Side-chain changes in a nanobody directed at a transcriptional regulator

A binder for this site has to cover nonpolar side chains on a largely helical surface while accommodating the charged and polar groups beside them. The target was a transcriptional regulator, or possibly one domain of it, and the binder was a 124-residue nanobody. All structures and binding outcomes described here were computed, and none was measured.

Target sequence: MSNDLFRWRKQASADEWKRLASMAGTTVGYLNQIAYGFRRPSARKAEIIEVATRNFGAYQPVTKENLVFTIPRGKTA

Starting nanobody: QLQLVESGGGLVQAGGSLRLSCTASGRLSDAGWFRQGPGKEREFVASIWGSVGFTYYADSVKGRFTISRDNAKNTLYLQMNSLKSEDTAVYYCAKSRRRLNIIEAALLSSYDVWGKGTRVTVSS

This is the structural model for those sequences.
């Protein structure tokens, strides 16, 4: 089941990704961890990301529910 | 020590325009304009944040006011057009010492440094 932020990342240019991180007051690295399933954001951080995508003016916004309730990928040894 | 000094306030007839300036003694970065009308609480007007310069406006001023920033001069501007009597207020420049996100950019509690304000009076 794909993460909404992964979908958003795949549509966006590198510059748009950096702009989204800036709008959300965070880093590209943090967004990458969420998008690629290595981290689940807190409810507050998920809300900020949702609001940023709703105000970006491109691509379907992510929902905070999807970001909070998508199970992070495990790492294999 | 960072200081913010507003200027450009004054008396103007309804329908008129004013441009407010706010000069910072240091790096301006994430900043905004707030106002306090007679007998009212201080309220959000507009903010500009992020290195790109994202903007956000209160609904009551959208389409009439424009915020901008000149980083080389450490100066924040508010162009106010189509002024109405309800725009009468003391206008305050404010800055955050930390990076803001899109939610924080509109919240009075997010701003740490404040100017003394400049008075705008819009007459009928």
């Amino acid at each position: 089941m794909s993460n909404d932020l992964f979908r958003w990342r795949k549509q966006a240019s590198a510059d748009e990704w950096k702009r989204l991180a800036s709008m959300a007051g965070t880093t590209v690295g943090y967004l990458n961890q969420i998008a690629y399933g290595f981290r689940r954001p807190s409810a507050r951080k998920a809300e900020i990301i949702e609001v940023a995508t709703r105000n970006f003016g491109a691509y379907q916004p992510v929902t905070k529910e999807n970001l909070v309730f998508t199970i992070p990928r495990g790492k294999t040894a | 020590q960072l200081q913010l000094v507003e200027s450009g306030g004054g008396l103007v007839q309804a329908g008129g325009s004013l441009r407010l300036s706010c000069t910072a003694s240091g790096r301006l970065s994430d900043a905004g304009w707030f106002r306090q009308g007679p007998g009212k609480e201080r309220e959000f007007v507009a903010s500009i944040w992020g290195s790109v310069g994202f903007t956000y406006y209160a609904d009551s001023v959208k389409g009439r006011f424009t915020i901008s920033r000149d980083n080389a001069k450490n100066t924040l501007y508010l162009q106010m057009n189509s002024l109405k009597s309800e725009d009468t207020a003391v206008y305050y420049c404010a800055k955050s010492r930390r990076r803001l996100n899109i939610i924080e950019a509109a919240l009075l509690s997010s701003y740490d440094v404040w100017g003394k304000g400049t008075r705008v009076t819009v007459s009928s």

Numbering runs sequentially along each chain and follows no antibody scheme. Target residues are labelled as such, and all others belong to the binder. A script made each candidate by changing the reference, meaning the best design so far, which at first was the starting nanobody.

The first candidate carried p.Ile102Thr. Ile102 lay against target Met23, Val51, Ala52 and Asn55, and its backbone was hydrogen bonded to that of target Met23. In terms of predicted binding, the change was a large step backward, and no reliable bound structure emerged. Threonine is branched like isoleucine but is smaller and polar, so it probably suited this mostly nonpolar patch poorly.

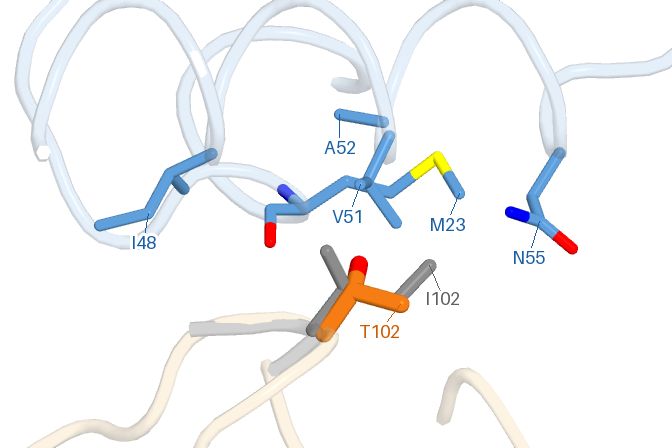
Close-up of p.Ile102Thr laid onto the reference pose, with the old side chain gray, the new one orange, and target Met23, Ile48, Val51, Ala52 and Asn55 blue. Only one of the repeated predictions is pictured each time, with dashes for its possible hydrogen bonds; the text follows the consensus of the predictions, so the two can differ.

The next candidate combined p.Phe54Arg + p.Asn101Asp + p.Glu104Asp. Phe54 rested on target Arg19, Ser22 and Met23, Asn101 touched target Ala24 and Ile48, and Glu104 formed a salt bridge with target Arg44. Against the target, this variant was predicted to perform far worse than the reference. It could not be placed with confidence. Repulsion between the new arginine and target Arg19 may have contributed, but the changes were not separated.

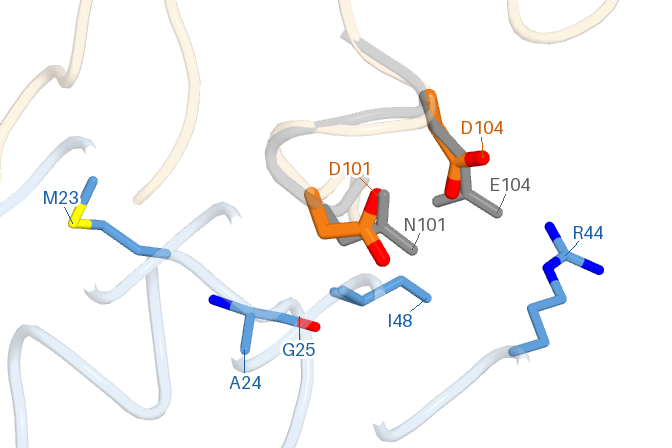
Close-up of p.Asn101Asp + p.Glu104Asp on the reference pose, with target Met23, Ala24, Gly25, Arg44 and Ile48.

The change p.Ile102Pro replaced the isoleucine whose backbone paired with target Met23. The computed consequence was greatly weakened binding, with no dependable pose. Proline lacks an amide hydrogen and restricts the backbone, so it may have disturbed both the hydrogen bond and the packing around it.

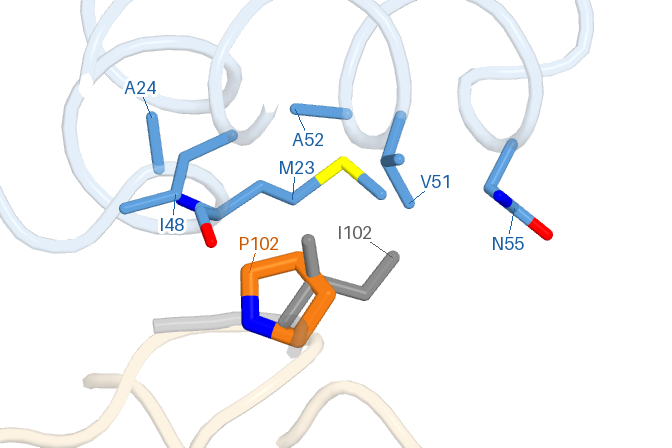
Close-up of p.Ile102Pro on the reference pose, with target Met23, Ala24, Ile48, Val51, Ala52 and Asn55.

In p.Leu100Ser + p.Ile102Ser + p.Ile103Trp, Ile102 changed along with Leu100, which grazed target Ser22 and Gly25, and Ile103, which lay on target Glu47, Ile48 and Val51. The binder bearing these changes was expected to stick far less well than the reference. Its position on the target was uncertain. Lost nonpolar surface at 102 and excess bulk at 103 were both plausible causes.

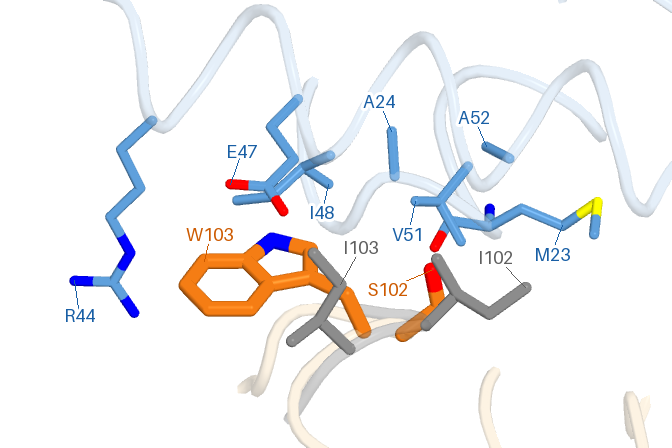
Close-up of p.Ile102Ser + p.Ile103Trp on the reference pose, with target Met23, Ala24, Arg44, Glu47, Ile48, Val51 and Ala52.

The combination p.Phe54Leu + p.Leu100Ser + p.Ile102Ser altered three residues gathered around target Ser22 and Met23. In the prediction, it rendered the binder far less potent at binding, and no trustworthy complex resulted. A polar residue at 102 was a likely contributor, given the threonine result, although the other changes could also have mattered.

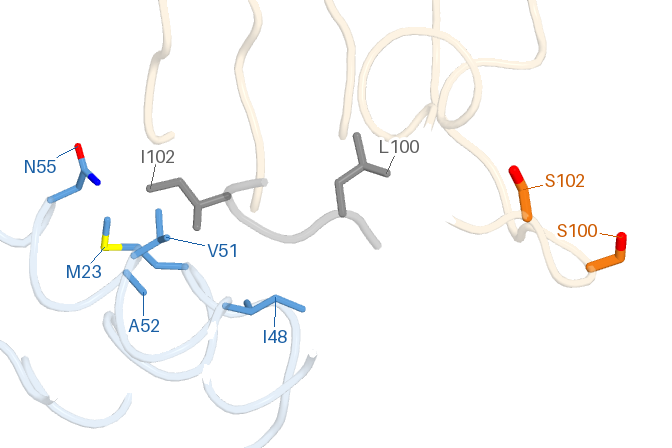
Close-up of p.Leu100Ser + p.Ile102Ser on the reference pose, with target Met23, Ile48, Val51, Ala52 and Asn55.

Another candidate carried p.Ser51Pro + p.Val52Asp + p.Leu107Glu. Ser51 only brushed target Ser22, Val52 only brushed target Arg19, and Leu107 had no consistent contact. Predicted affinity rose, and the candidate became the reference. Pro51 now rested on target Ser22, Glu107 formed a salt bridge with target Arg44, and Asp52 remained in marginal contact with target Arg19. Acidic groups near the two arginines and a stiffer loop may all have helped, but no single change could be credited.

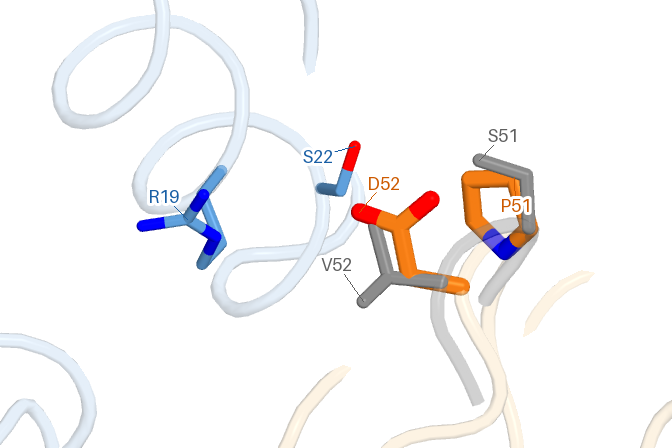
Close-up of p.Ser51Pro + p.Val52Asp with target Arg19 and Ser22.

On this background, p.Ile103Leu replaced the side chain lying on target Glu47, Ile48 and Val51. In terms of modelled binding, it was neither a gain nor a loss, and it was not kept. Leu103 retained those contacts and also reached target Arg44, suggesting that the position accepted either shape of similarly sized aliphatic side chain.

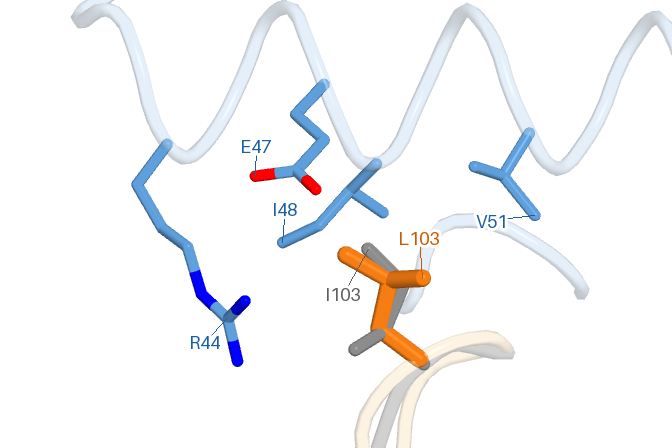
Close-up of p.Ile103Leu with target Arg44, Glu47, Ile48 and Val51.

The change p.Ile103Asp put an acid in place of the same isoleucine. This variant was predicted to perform far worse than the reference and had no well-defined pose. Aspartate would offer little nonpolar surface to target Ile48 and Val51, and it may have been repelled by target Glu47.

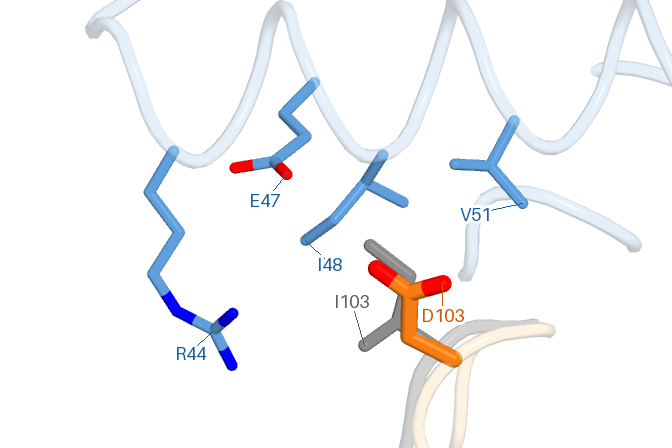
Close-up of p.Ile103Asp with target Arg44, Glu47, Ile48 and Val51.

With p.Asn101Phe, an aromatic ring replaced the amide that touched target Ala24 and Ile48. The predicted consequence was weakened binding. Phe101 kept those contacts and added target Gly25, while Thr55 gained a backbone hydrogen bond to target Asn55. However, Pro51 lost its packing against target Ser22, and Glu107 lost its salt bridge with target Arg44. Accommodating the ring apparently shifted the binder at a cost elsewhere.

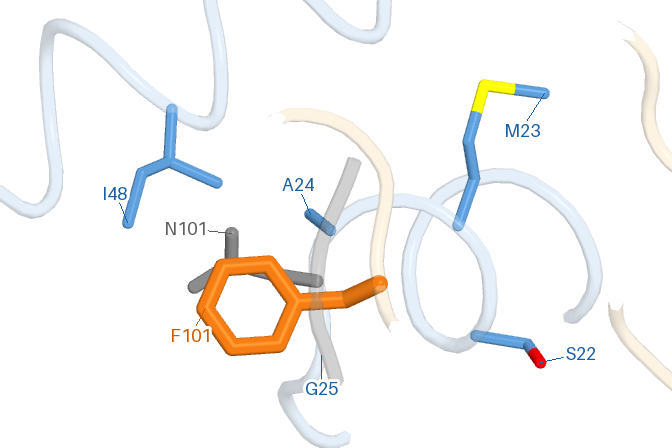
Close-up of p.Asn101Phe with target Ser22, Met23, Ala24, Gly25 and Ile48.

The change p.Asn101Ile offered target Ala24 and Ile48 a branched hydrocarbon in place of asparagine. This binder was expected to stick less well than the reference. Ile101 touched target Ala24 and Gly25 but not target Ile48, Ile103 lost contact with target Glu47, and the Glu107 salt bridge again disappeared. Fit within the loop seemed to matter more than added hydrophobicity.

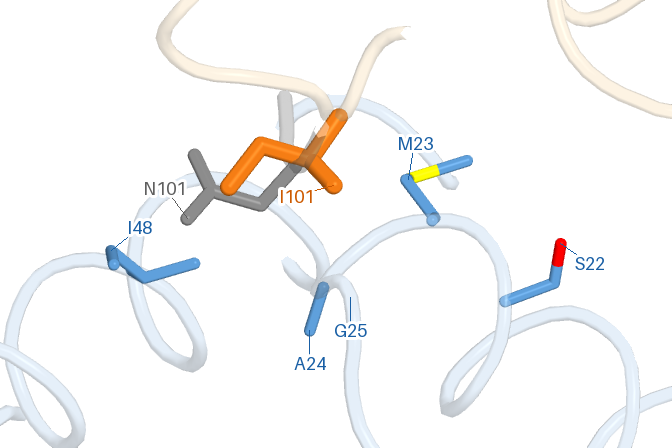
Close-up of p.Asn101Ile with target Ser22, Met23, Ala24, Gly25 and Ile48.

The set p.Trp49Leu + p.Asn101Ile + p.Ile103Ser changed Trp49, which skimmed target Ser22 and Met23, and two residues in contact with target Ile48. It left the binder far less potent in computed binding, without a credible pose. The change at 101 had been unfavorable alone, and serine probably removed useful packing at 103. The effect of Leu49 could not be distinguished.

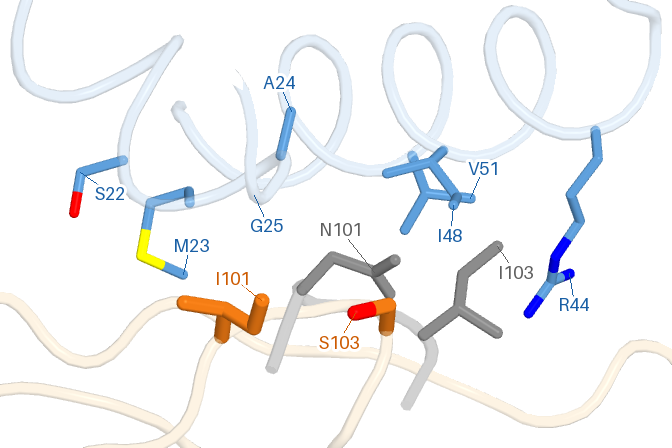
Close-up of p.Asn101Ile + p.Ile103Ser with target Ser22, Met23, Ala24, Gly25, Arg44, Ile48 and Val51.

Next, p.Asn101Trp exchanged the asparagine beside target Ala24 and Ile48 for tryptophan. Predicted affinity fell sharply, and the binder could not be positioned reliably. Together with phenylalanine and isoleucine, this suggested limited room for bulky nonpolar groups at 101.

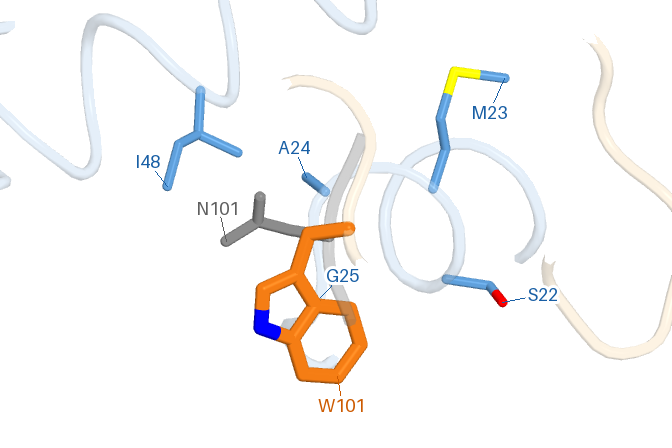
Close-up of p.Asn101Trp with target Ser22, Met23, Ala24, Gly25 and Ile48.

The candidate p.Asp52Val + p.Asn101Ala + p.Ile103Leu restored valine near target Arg19 and altered two neighbors of target Ile48. In terms of predicted binding, it was a large step backward, with no settled pose. Because Leu103 alone had been neutral, losing the acid at 52, the amide at 101 or both was the likelier cause.

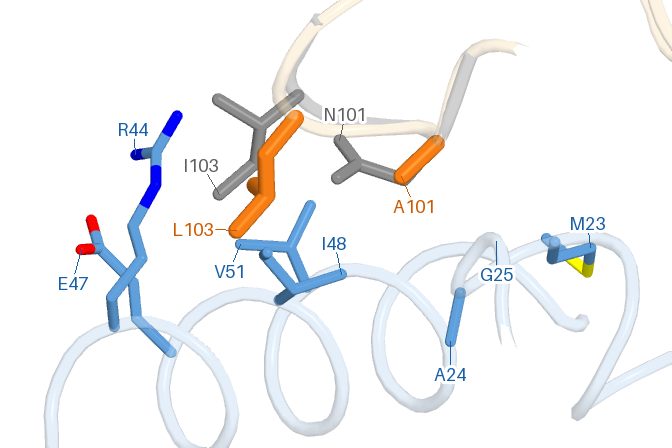
Close-up of p.Asn101Ala + p.Ile103Leu on the reference pose, with target Met23, Ala24, Gly25, Arg44, Glu47, Ile48 and Val51.

The change p.Ala105Ser added a hydroxyl to a residue with no persistent target contact. The variant was predicted to perform better than the reference and replaced it. Ser105 made no steady contact either, and Ile102 ceased packing against target Met23 while keeping its backbone hydrogen bond. The contacts did not explain the gain.

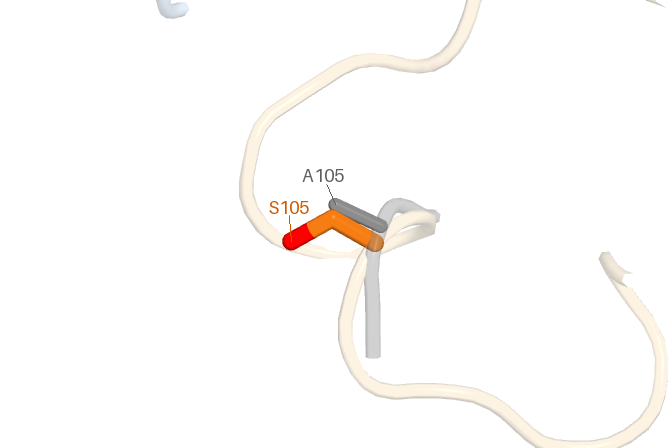
Close-up of p.Ala105Ser, with no target residue near enough to be drawn.

In p.Tyr56Asn, a small amide replaced a ring that leaned on target Asn55. The computed consequence was preserved binding, and the reference was retained. Asn56 had no stable contact, but Asp52 gained a salt bridge with target Arg19, which may have offset the lost packing.

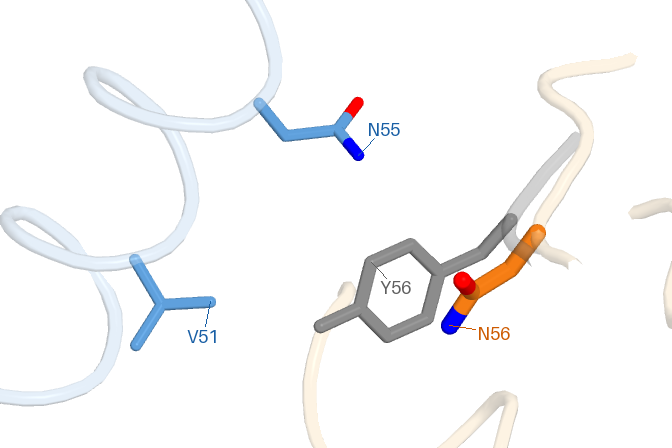
Close-up of p.Tyr56Asn with target Val51 and Asn55.

The change p.Ile102Leu substituted an isomer for the residue that lay on target Val51, Ala52 and Asn55 and hydrogen bonded to target Met23. The binder bearing it was expected to stick far less well than the reference, and no convincing complex was obtained. Since leucine matches isoleucine in size and nonpolar character, this position probably required a particular shape as well.

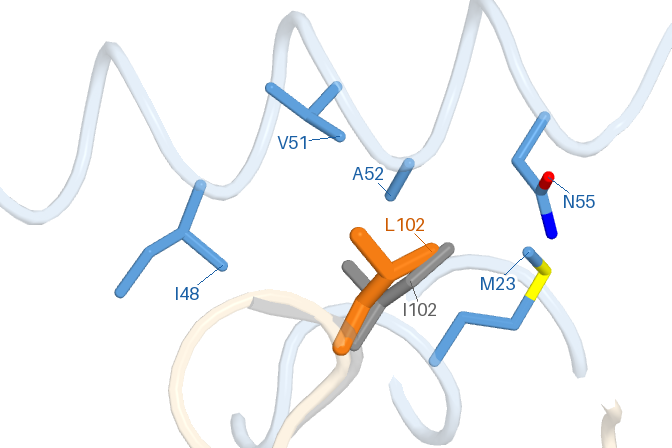
Close-up of p.Ile102Leu with target Met23, Ile48, Val51, Ala52 and Asn55.

With p.Trp49Phe, a smaller ring replaced the indole that skimmed target Ser22 and Met23. This rendered the binder far more potent in predicted binding, and the candidate became the reference. Phe49 packed against target Met23, and Ile102 regained its own packing there. Tyr56 reached target Val51, and Thr55 formed a backbone hydrogen bond to target Asn55. The smaller ring plausibly let the surrounding residues settle closer to the target helices.

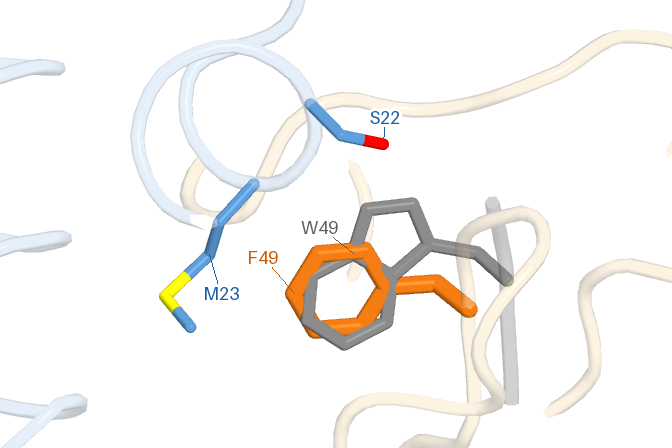
Close-up of p.Trp49Phe with target Ser22 and Met23.

The combination p.Phe54Val + p.Asn101Asp + p.Ile103Leu changed the ring spanning target Arg19, Ser22 and Met23, along with two residues on target Ile48. Predicted affinity fell relative to the reference. Val54 reached only target Met23, whereas Asp101 kept the asparagine's contacts and Leu103 again added target Arg44. Reduced coverage at 54 was a reasonable explanation, though the new charge at 101 could not be excluded.

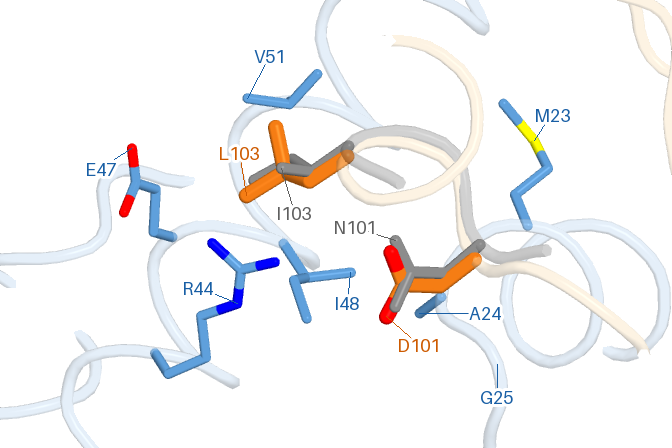
Close-up of p.Asn101Asp + p.Ile103Leu with target Met23, Ala24, Gly25, Arg44, Glu47, Ile48 and Val51.

A further candidate carried p.Phe49Ile + p.Pro51Ser + p.Asn101Asp. Phe49 lay on target Met23, Pro51 by now only grazed target Ser22, and Asn101 touched target Ala24 and Ile48. In terms of modelled binding, this was a large step backward. Neither Ile49 nor Ser51 held a steady contact, and Phe54 lost its packing against target Ser22, while Asp101 kept the asparagine's partners. Looser packing around target Ser22 and Met23 probably contributed, although no change was isolated.

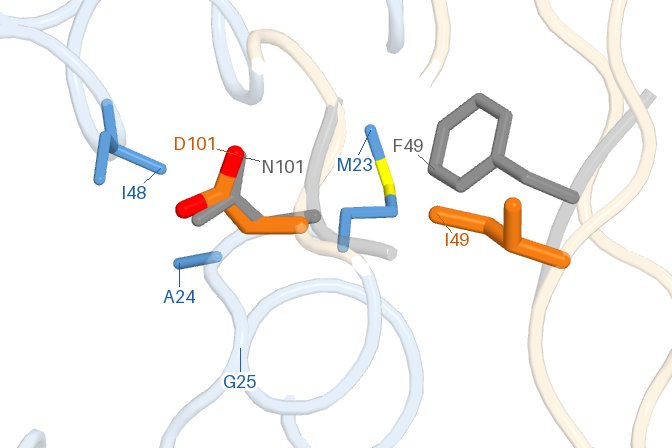
Close-up of p.Phe49Ile + p.Asn101Asp with target Met23, Ala24, Gly25 and Ile48.

The best design overall carried p.Trp49Phe + p.Ser51Pro + p.Val52Asp + p.Ala105Ser + p.Leu107Glu. It was predicted to bind far better than the starting nanobody, and its interface was modelled with confidence.

Final nanobody: QLQLVESGGGLVQAGGSLRLSCTASGRLSDAGWFRQGPGKEREFVASIFGPDGFTYYADSVKGRFTISRDNAKNTLYLQMNSLKSEDTAVYYCAKSRRRLNIIESAELSSYDVWGKGTRVTVSS

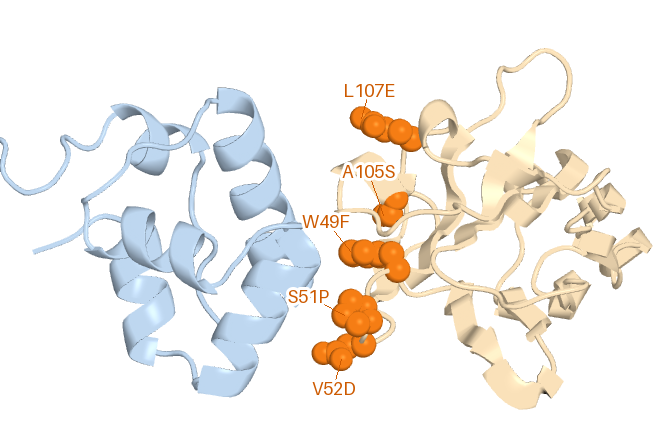
The whole final complex, with the target pale blue, the binder pale orange, and side chains that differ from the start as orange spheres.

Taken together, the predictions favored a closely fitted nonpolar center built on Ile102, which packed against target Met23, Val51, Ala52 and Asn55 and shared a backbone hydrogen bond with target Met23. Beside it, they favored isoleucine or leucine at 103, over target Glu47, Ile48 and Val51, and a compact asparagine at 101, against target Ala24 and Ile48. Phenylalanine was preferred to tryptophan at 49, on target Met23. Phe54 covered target Arg19, Ser22 and Met23, although its replacements were tested only in combinations.

Around this center, the favored design had Thr55 and the more replaceable Tyr56 at target Asn55. It paired Asp52 with target Arg19 and Glu107 with target Arg44, which Glu104 had engaged at the start. Pro51 came with those acids, and Ser105 helped for no evident reason. The predictions argued against replacing Ile102, even with leucine, against aspartate at 103, and against bulky nonpolar residues at 101. Less directly, they also argued against giving up the aromatic rings at 49 and 54.